Antibody side chains against a DUF3024 domain

The surface covered by this antibody Fv was a stretch of beta strands rich in histidine and arginine, bordered by loops and a partly hydrophobic N-terminal segment. It belonged to a DUF3024 domain-containing protein from Actinomycetes. Nothing was measured experimentally; all structures and binding effects were computational predictions.

Target sequence: MGGVLLPETDLRRIAAYCGEKWPVRFADEVRAEHHVRGRHVTICETRAPWDGEGDWTHQPLAQLRYVPEERRWTLHWPDRNSRWHEYREGTVFSGSAAELLAEIDEDPTSIFWG

Starting antibody: VH: EVKLEESGGGLVQPGGSMKLSCAASGFNVGSVFIDWVRQSPEKGLEWVAEIDPESDGDAIHYAESVKGRFTVSRDDSKSSVYLQMNSLRAEDTGIYYCSGMDMIYWGQGTLVTVSA VL: QVVLTQSPGIMSASPGEKVTITCSASSSLNNIYWFQQKPGTSPKLWIYSTSNLHSGVPARFRGSGSGTSYSLTISRMEAEDAATYYCQQQSDLPLTFGGGTKLEIK

Backbone model:
């Protein structure tokens, strides 16, 4: 995790995707968040506590990892044990943030949103 | 539900050693960054160390102020992360937190006091 | 390392008053994070990726900024907002926090 800045336009695209994933009328029940750590951007689904007590849950669903030397991203998915694996089974599995976000949203293998 | 709980703090003399534990539940401790962060009135919040997820090679990084004296380890079978602190100094005094999932989750903290 | 400087260190605000806390970075960052901490408790993530409210955070909070200059704003102070606020960066090792801003209610 070095001191390289991530492309601002890519970060804005990821933020916009998460912010627009669910209609505003559902914001008290479910949201998508993105969390940037070093070269990782993790997309989480968050859900309000079932009975209104306690904290919102955070379920990591996808992770984009930036490769600065190639100016491209790789995509990763969490197995049922929450271990990250590189996504290689879809139509698009590395490239621009826009391409990977489209793949996450289409979810052709049902591995991200289900 | 996700929980983190630190333990192992207490009073120790300068030059002494202490081992802190961070017990995790509700998530896979090897799949996220786990950070140790300490807090004192003089320095506020100060990052101490991290262990990277297994997918990033389990790399361990330390703040310069603790490098060579502190060691982080993770035991996946016990869902725990540890901070071994050696050659303790008065400046290491503070509340030690473990934090996970990009600092979304924090334990309650455990107090370490280094005093003669 | 990236030094984060918060201002002010301590302030008071009356209920309903607008509050602004600043965080300046010694070098350019993609994002800043804000944590809220009340006495006797752990820090809580409050604002992530500069401008996004963590789940459960009241809508009166706002984060903004880019590059080396960031801020947290409360549009109308409430008593429950009295706490210490820390900015933090997770882009470069070592991870660093600001010195904190203690916000008190008048």
């Amino acid at each position: 995790m070095g001191g390289v800045l991530l492309p601002e336009t890519d970060l804005r695209r990821i933020a916009a995707y998460c912010g627009e994933k669910w209609p505003v009328r559902f914001a008290d029940e479910v949201r998508a968040e993105h969390h940037v750590r070093g070269r990782h951007v993790t997309i989480c689904e968050t859900r309000a506590p079932w009975d209104g007590e306690g904290d919102w849950t955070h379920q990591p669903l996808a992770q984009l990892r930036y490769v600065p030397e190639e100016r491209r991203w790789t995509l990763h998915w969490p197995d049922r044990n929450s271990r990250w694996h590189e996504y290689r089974e879809g139509t698009v599995f590395s490239g621009s943030a826009a391409e990977l976000l489209a793949e996450i949203d289409e979810d052709p293998t049902s591995i991200f949103w289900g | 539900e996700v929980k983190l709980e630190e333990s192992g703090g207490g009073l120790v003399q300068p030059g002494g050693s202490m081992k802190l534990s961070c017990a995790a539940s509700g998530f896979n401790v090897g799949s996220v960054f786990i950070d140790w962060v300490r807090q004192s009135p003089e320095k506020g919040l100060e990052w101490v160390a991290e262990i990277d997820p297994e997918s990033d090679g389990d790399a361990i990084h330390y703040a310069e102020s603790v490098k060579g004296r502190f060691t982080v380890s993770r035991d996946d079978s016990k869902s725990s992360v540890y901070l071994q602190m050696n050659s303790l100094r008065a400046e290491d005094t503070g509340i030690y937190y473990c934090s996970g999932m990009d600092m979304i989750y924090w334990g309650q903290g455990t107090l370490v006091t280094v005093s003669a | 390392q990236v030094v984060l400087t918060q201002s002010p260190g301590i302030m008071s605000a009356s209920p309903g008053e607008k509050v602004t806390i600043t965080c300046s970075a010694s070098s350019s960052l993609n994002n800043i994070y804000w944590f809220q901490q009340k006495p006797g408790t752990s820090p809580k993530l409050w604002i992530y990726s500069t401008s996004n409210l963590h789940s459960g955070v009241p809508a009166r909070f706002r984060g903004s900024g880019s590059g080396t200059s960031y801020s947290l704003t409360i549009s109308r102070m409430e008593a429950e907002d009295a706490a210490t606020y820390y900015c933090q960066q997770q882009s470069d090792l070592p991870l660093t926090f600001g010195g904190g801003t203690k916000l008190e209610i008048k």

Numbering runs sequentially along each chain, without an antibody scheme. At the start, heavy D35 and E50 formed salt bridges with target R37, while heavy F33 and light Q90 lay against it. Light Y48 and S49 followed the target strand around H34, and light N30 and D92 met the N-terminal region. This design was the first to serve as the current lead.

1. D to W at heavy position 35 likely disfavored complex formation, and by a large margin. The aspartate had paired with target R37, whereas tryptophan could only rest against it. Light N30 also lost its hydrogen bond to target E8. Putting a bulky neutral ring where the arginine had a countercharge was the probable cost, and the variant was dropped.

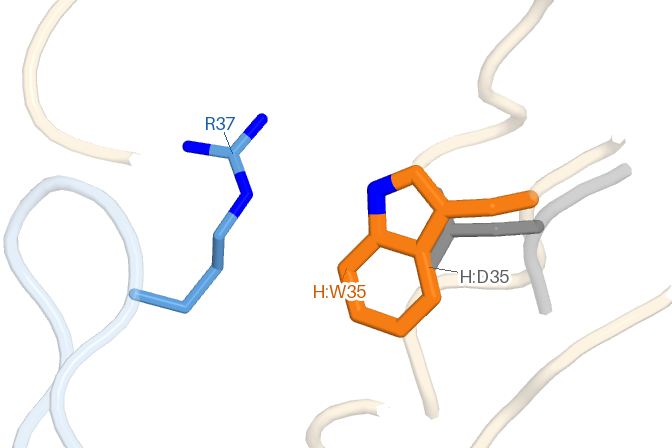
D to W at heavy position 35 beside target R37, with the old side chain gray, the new one orange and target residues blue. Throughout, dashed lines are the polar contacts of just the one model drawn; the text follows the consensus of the predictions, so the two can differ.

2. D to N at light position 92: predicted binding held about steady against the current lead. Both side chains sat against target G3 and hydrogen bonded to its backbone. An amide of similar shape did the same job, suggesting that the negative charge mattered little here. The aspartate stayed.

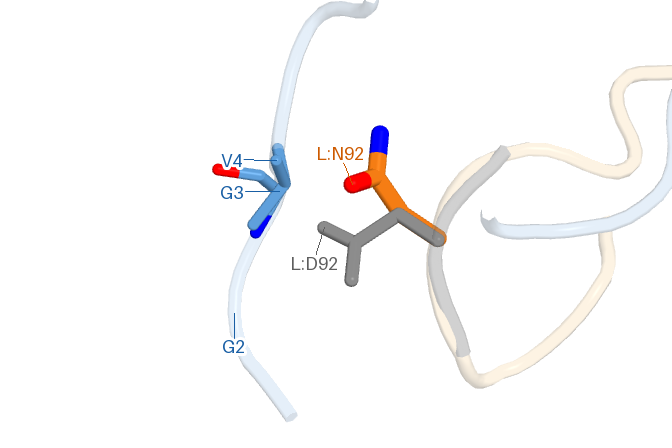
D to N at light position 92, with target G2, G3 and V4.

3. The thing to know about D to S at heavy position 56 is that it left the predicted interaction essentially alone. The shorter serine gave up a hydrogen bond to target H40 and only grazed that residue and target R65. Apparently the bond offered little net benefit, perhaps because water could substitute. The current lead was unchanged.

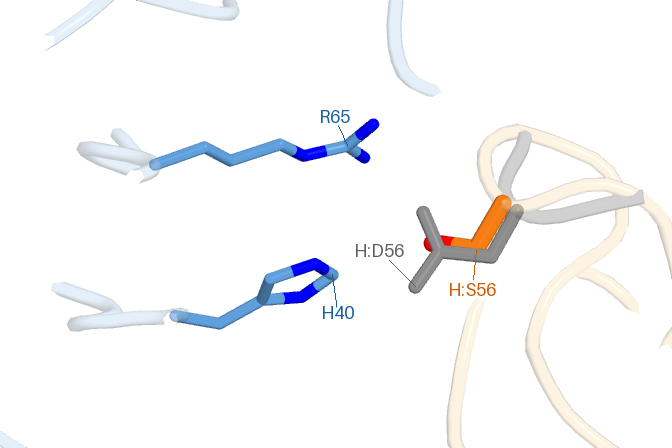
D to S at heavy position 56, with target H40 and R65.

4. In the modelled complex, the variant combining Y to K at heavy position 105 with S to F at light position 55 bound less favorably than the current lead. The lysine traded faint contact with target T57 and H58 for a salt bridge to target D55. The phenylalanine still lay against target W56, but the serine's hydrogen bonds to target E33 and T46 were gone. That loss may have outweighed the new bridge, though neither replacement was tested alone. Both were dropped.

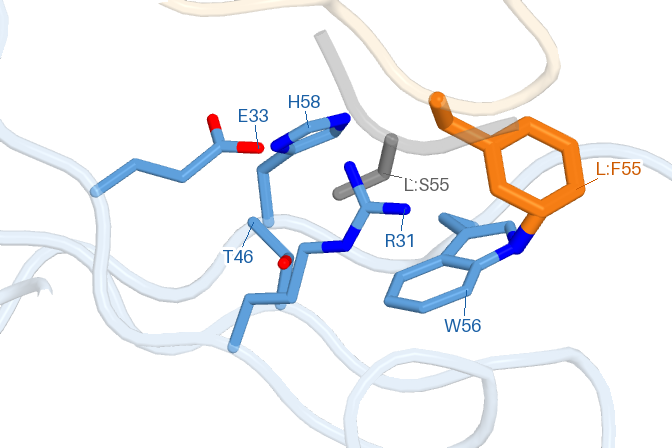
S to F at light position 55, with target R31, E33, T46, W56 and H58.

5. With N to V at light position 31, interaction with the target was predicted to be favored. The asparagine in CDR-L1 had only brushed target L11 and V36, while valine settled against V36. Heavy Y105 and light S49 gained hydrogen bonds to the target backbone, though heavy D102 lost its packing with target H35. A small branched hydrocarbon plausibly suited this nonpolar spot better than an amide. The variant became the current lead.

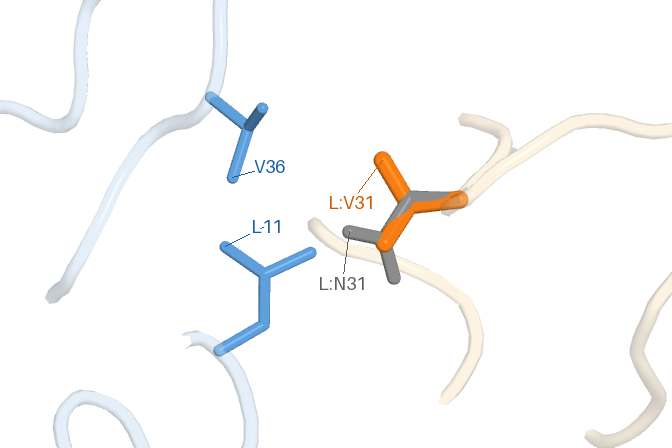
N to V at light position 31, with target L11 and V36.

6. S to K at heavy position 31, together with D to L at heavy position 56, likely disfavored complex formation severely. In the current lead, the serine hydrogen bonded to target S82 and W84, and the aspartate engaged target H40 and R65. The variant could not be placed reliably on the target, so there were no new contacts to interpret. Added bulk and a more positive charge near target arginines were possible causes, but neither replacement could be singled out. Neither was kept.

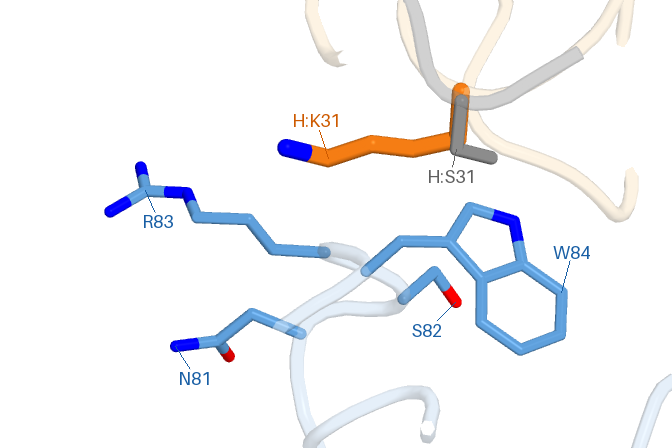
S to K at heavy position 31, with target N81, S82, R83 and W84.

7. D to L at light position 92: predicted binding improved over the current lead. Leucine surrendered the hydrogen bond to the target G3 backbone but spread its packing across target G3, V4 and L5. Heavy-chain contacts shifted too, with D56 losing its salt bridge to target R65. Since asparagine had made little difference here, the gain probably came from hydrophobic contact rather than simply removing the charge. The leucine was carried forward alongside light V31.

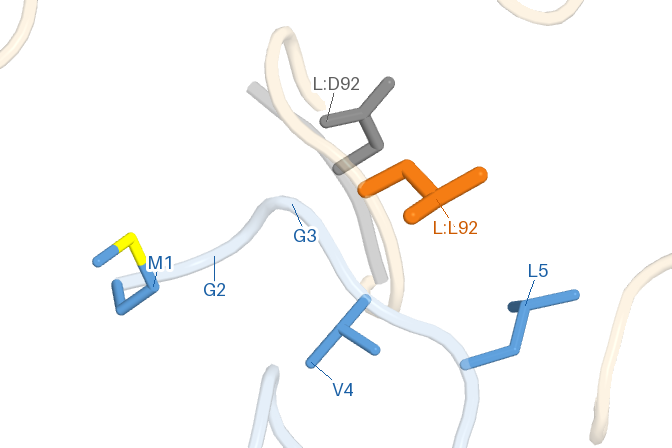
D to L at light position 92, with target M1 through L5.

8. The point about S to Y at light position 91 is that it weakened the predicted interaction. Serine had scarcely reached target G2, L5 and G38. Tyrosine lay against target V4 and L5 and hydrogen bonded to the V4 backbone, but neighboring light L92 lost its hold on target L5. The two CDR-L3 side chains may have competed for the same patch. Serine was retained.

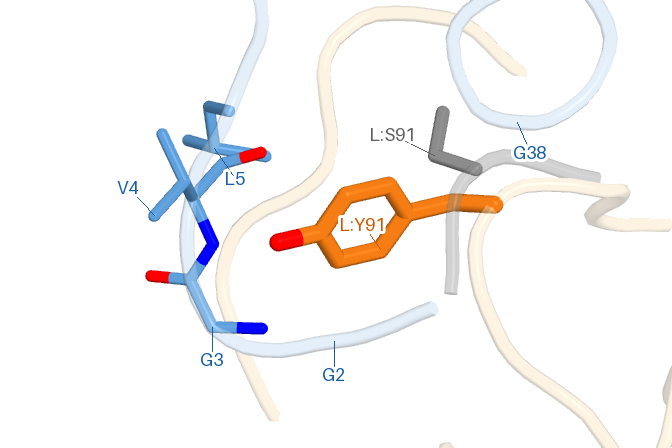
S to Y at light position 91, with target G2 through L5 and G38.

9. As modelled, the variant with N to Y at light position 30 bound less favorably than the current lead. Asparagine had nestled among target L5, L6 and L11, hydrogen bonding to the L6 backbone and to target E8. Tyrosine instead leaned on E8 and bonded to the target V4 backbone. The ring seemed too large to reproduce the compact amide's fit, and the replacement was discarded.

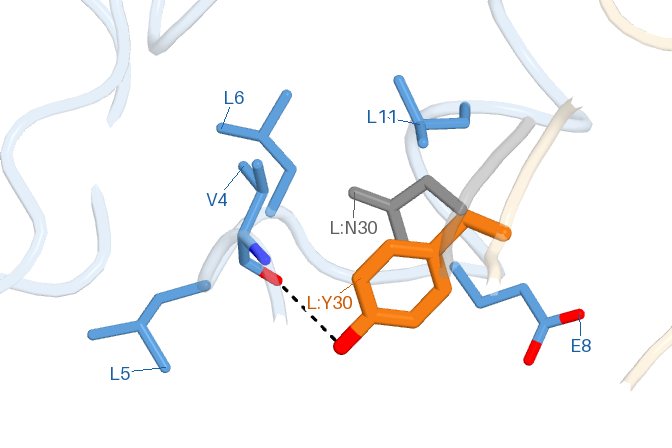
N to Y at light position 30, with target V4, L5, L6, E8 and L11.

10. With F to W at heavy position 33, the interaction was expected to be largely unaffected. Either ring lay against target R37 and H40. Nearby, heavy D56 regained its salt bridge to target R65 while losing packing with H40. Phenylalanine apparently already supplied the useful aromatic surface, and it remained in the current lead.

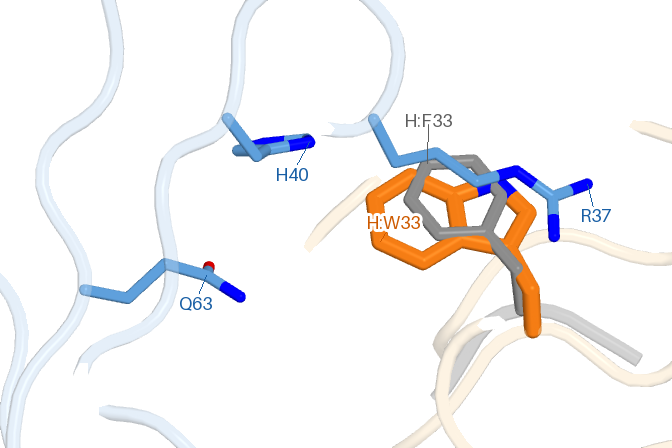
F to W at heavy position 33, with target R37, H40 and Q63.

11. L to I at light position 29, combined with S to Y at light position 91, likely disfavored complex formation. Isoleucine, like leucine, made only marginal contact with target L5. Tyrosine reached further than serine, covering target G3, V4 and L5 and bonding to the G3 backbone, but light L92 again lost its packing with L5. This resembled the result with tyrosine alone, making it the likelier cause. The pair was set aside.

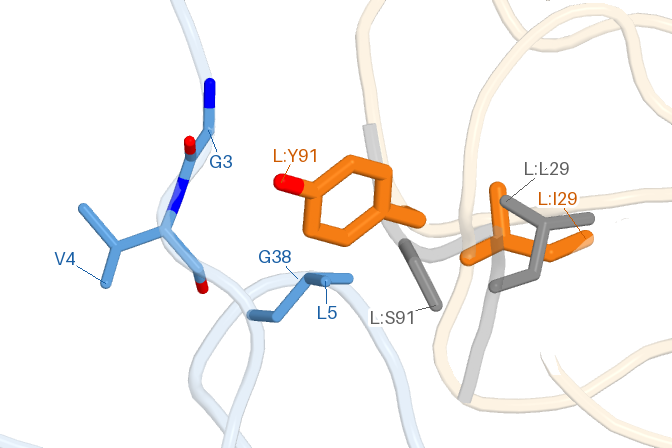
S to Y at light position 91 and L to I at light position 29, with target G3, V4, L5 and G38.

12. L to N at light position 93: computed binding stayed roughly level with the current lead. A glancing contact with target G2 became a hydrogen bond between the two backbones. Such a bond may be worth little at a potentially mobile chain end. Leucine stayed in place.

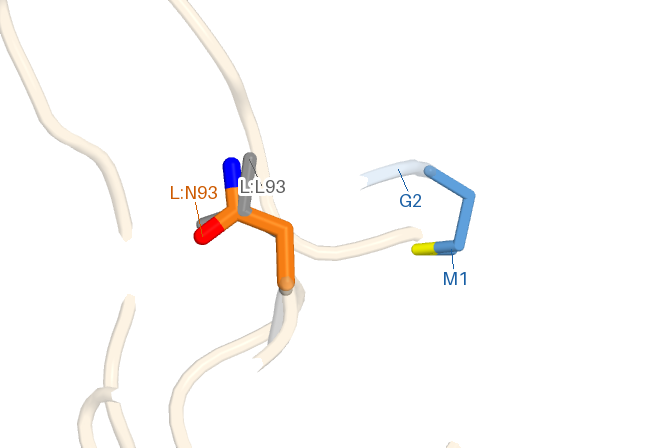
L to N at light position 93, with target M1 and G2.

13. The thing to know about S to G at light position 28 is that it left predicted binding much as it was. Both residues merely skimmed target L5, so removing the side chain presumably sacrificed little at this edge of the interface. The replacement was not adopted.

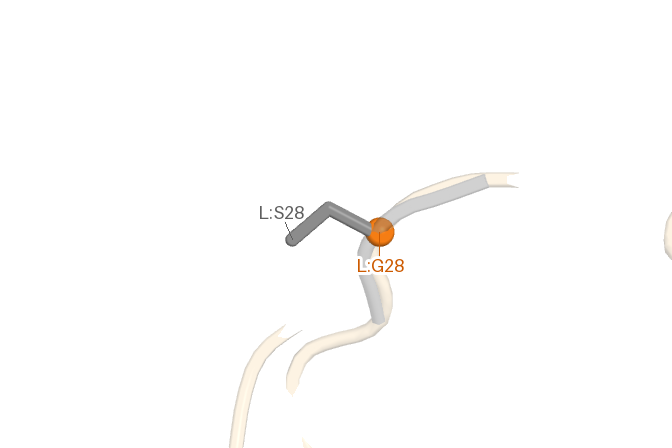
S to G at light position 28, with no target residue near enough to be drawn.

14. In the computed complex, the variant with D to A at heavy position 52 and L to I at light position 29 bound more favorably than the current lead. Heavy position 52 had no persistent target contact before or after, and light position 29 stayed at the fringe of target L5 and E8, so direct contacts did not explain the gain. Elsewhere, heavy D102 acquired a salt bridge to target R37, and heavy I104 lost its packing with target H58. An indirect adjustment of the loops was plausible, though neither replacement could take the credit alone. Both entered the current lead.

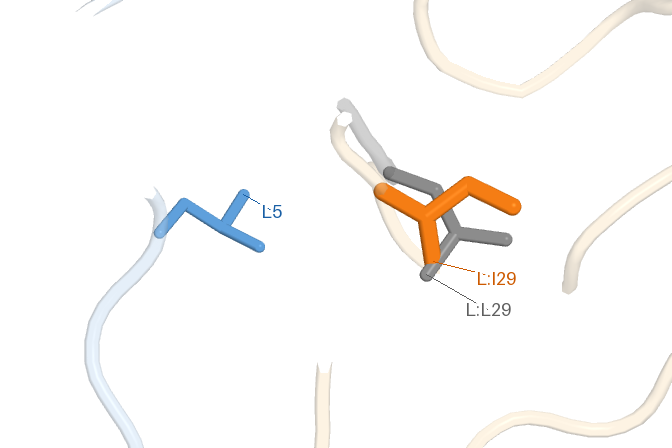
L to I at light position 29, with target L5.

15. With I to F at heavy position 104, the interaction was predicted to be disfavored. Isoleucine rested on target H35, and phenylalanine reached target H58 as well. However, light H54 lost its packing with H58, and light Y48 its packing with target H34. The larger CDR-H3 side chain may have unsettled its neighbors, although gains in other contacts left the explanation uncertain. Isoleucine was kept.

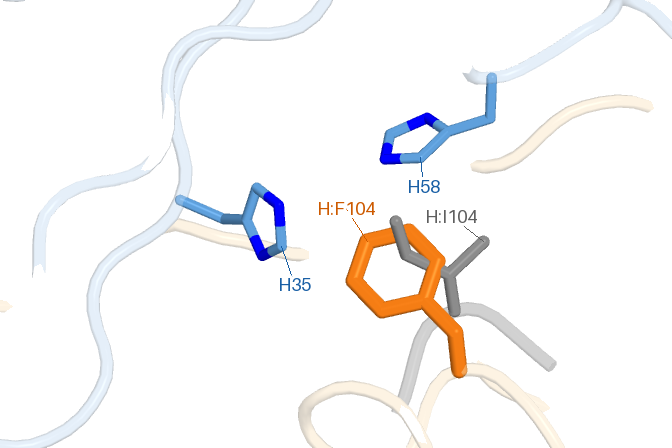
I to F at heavy position 104, with target H35 and H58.

16. D to S at heavy position 56, now on the updated lead, likely left complex formation about the same. The hydrogen bond and packing with target H40 gave way to slight contact with target H40 and R65. As before, the aspartate appeared dispensable, but serine offered no clear advantage and was not carried forward.

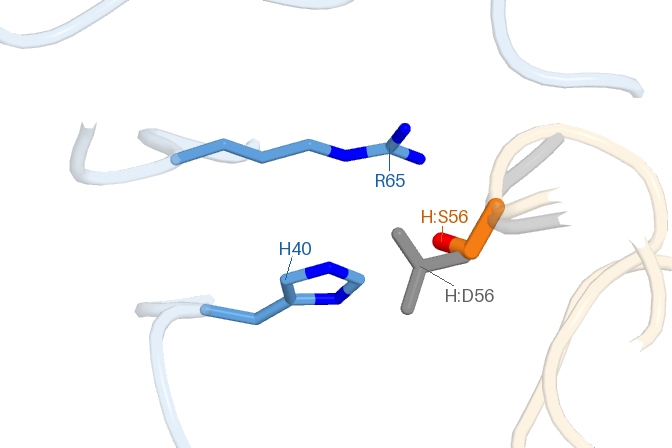
D to S at heavy position 56, beside target H40 and R65.

17. N to Q at heavy position 28: predicted binding was comparable to that of the current lead. The longer amide lost the hydrogen bond to the target N81 backbone and only brushed target N81 and S82. That peripheral bond evidently contributed little, and the current lead stood.

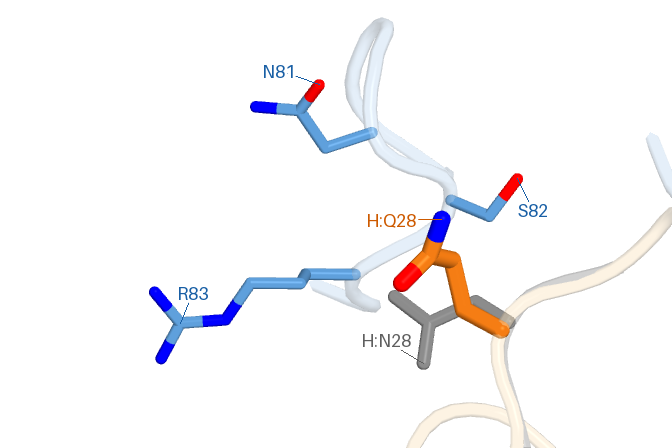
N to Q at heavy position 28, with target N81, S82 and R83.

The best design overall was variant 14, predicted to bind far better than the start. It carried D to A at heavy position 52 and, in the light chain, L to I at position 29, N to V at position 31 and D to L at position 92.

Final antibody: VH: EVKLEESGGGLVQPGGSMKLSCAASGFNVGSVFIDWVRQSPEKGLEWVAEIAPESDGDAIHYAESVKGRFTVSRDDSKSSVYLQMNSLRAEDTGIYYCSGMDMIYWGQGTLVTVSA VL: QVVLTQSPGIMSASPGEKVTITCSASSSINVIYWFQQKPGTSPKLWIYSTSNLHSGVPARFRGSGSGTSYSLTISRMEAEDAATYYCQQQSLLPLTFGGGTKLEIK

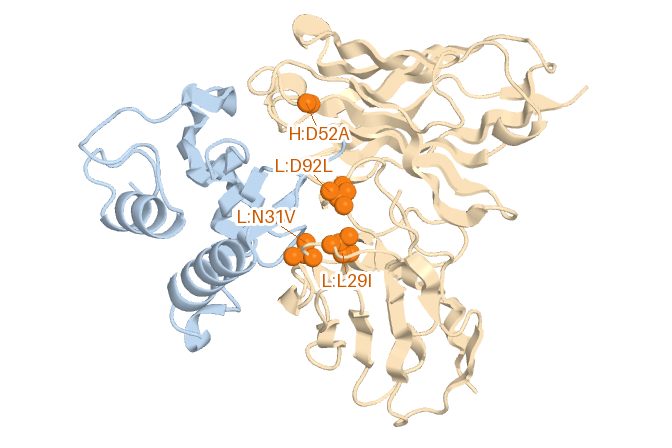
The whole final complex, with the target pale blue, the binder pale orange and side chains that differ from the start as orange spheres.

For this target, the predictions favored surrounding its R37 with carboxylates, from heavy D35, E50 and D102, and with an aromatic ring, either F or W, at heavy position 33. Of those acids, only D35 was tested by replacement. In the light chain they favored modest aliphatic side chains on nonpolar patches, V31 against target V36 and L92 against target G3 and L5, along with a compact amide at position 30. Light Y33, Y48, S49 and Q90 contacted the target from E33 to G38 but were never varied.

The predictions argued against large rings at heavy positions 35 and 104 and light positions 30 and 91, even where these made new contacts. They also disfavored heavy K31 paired with heavy L56, and heavy K105 paired with light F55. Individual hydrogen bonds at heavy positions 28 and 56 or light position 93 seemed to matter little. Overall, they favored keeping the central arginine's charge matched and covering nearby nonpolar surface without displacing neighboring side chains.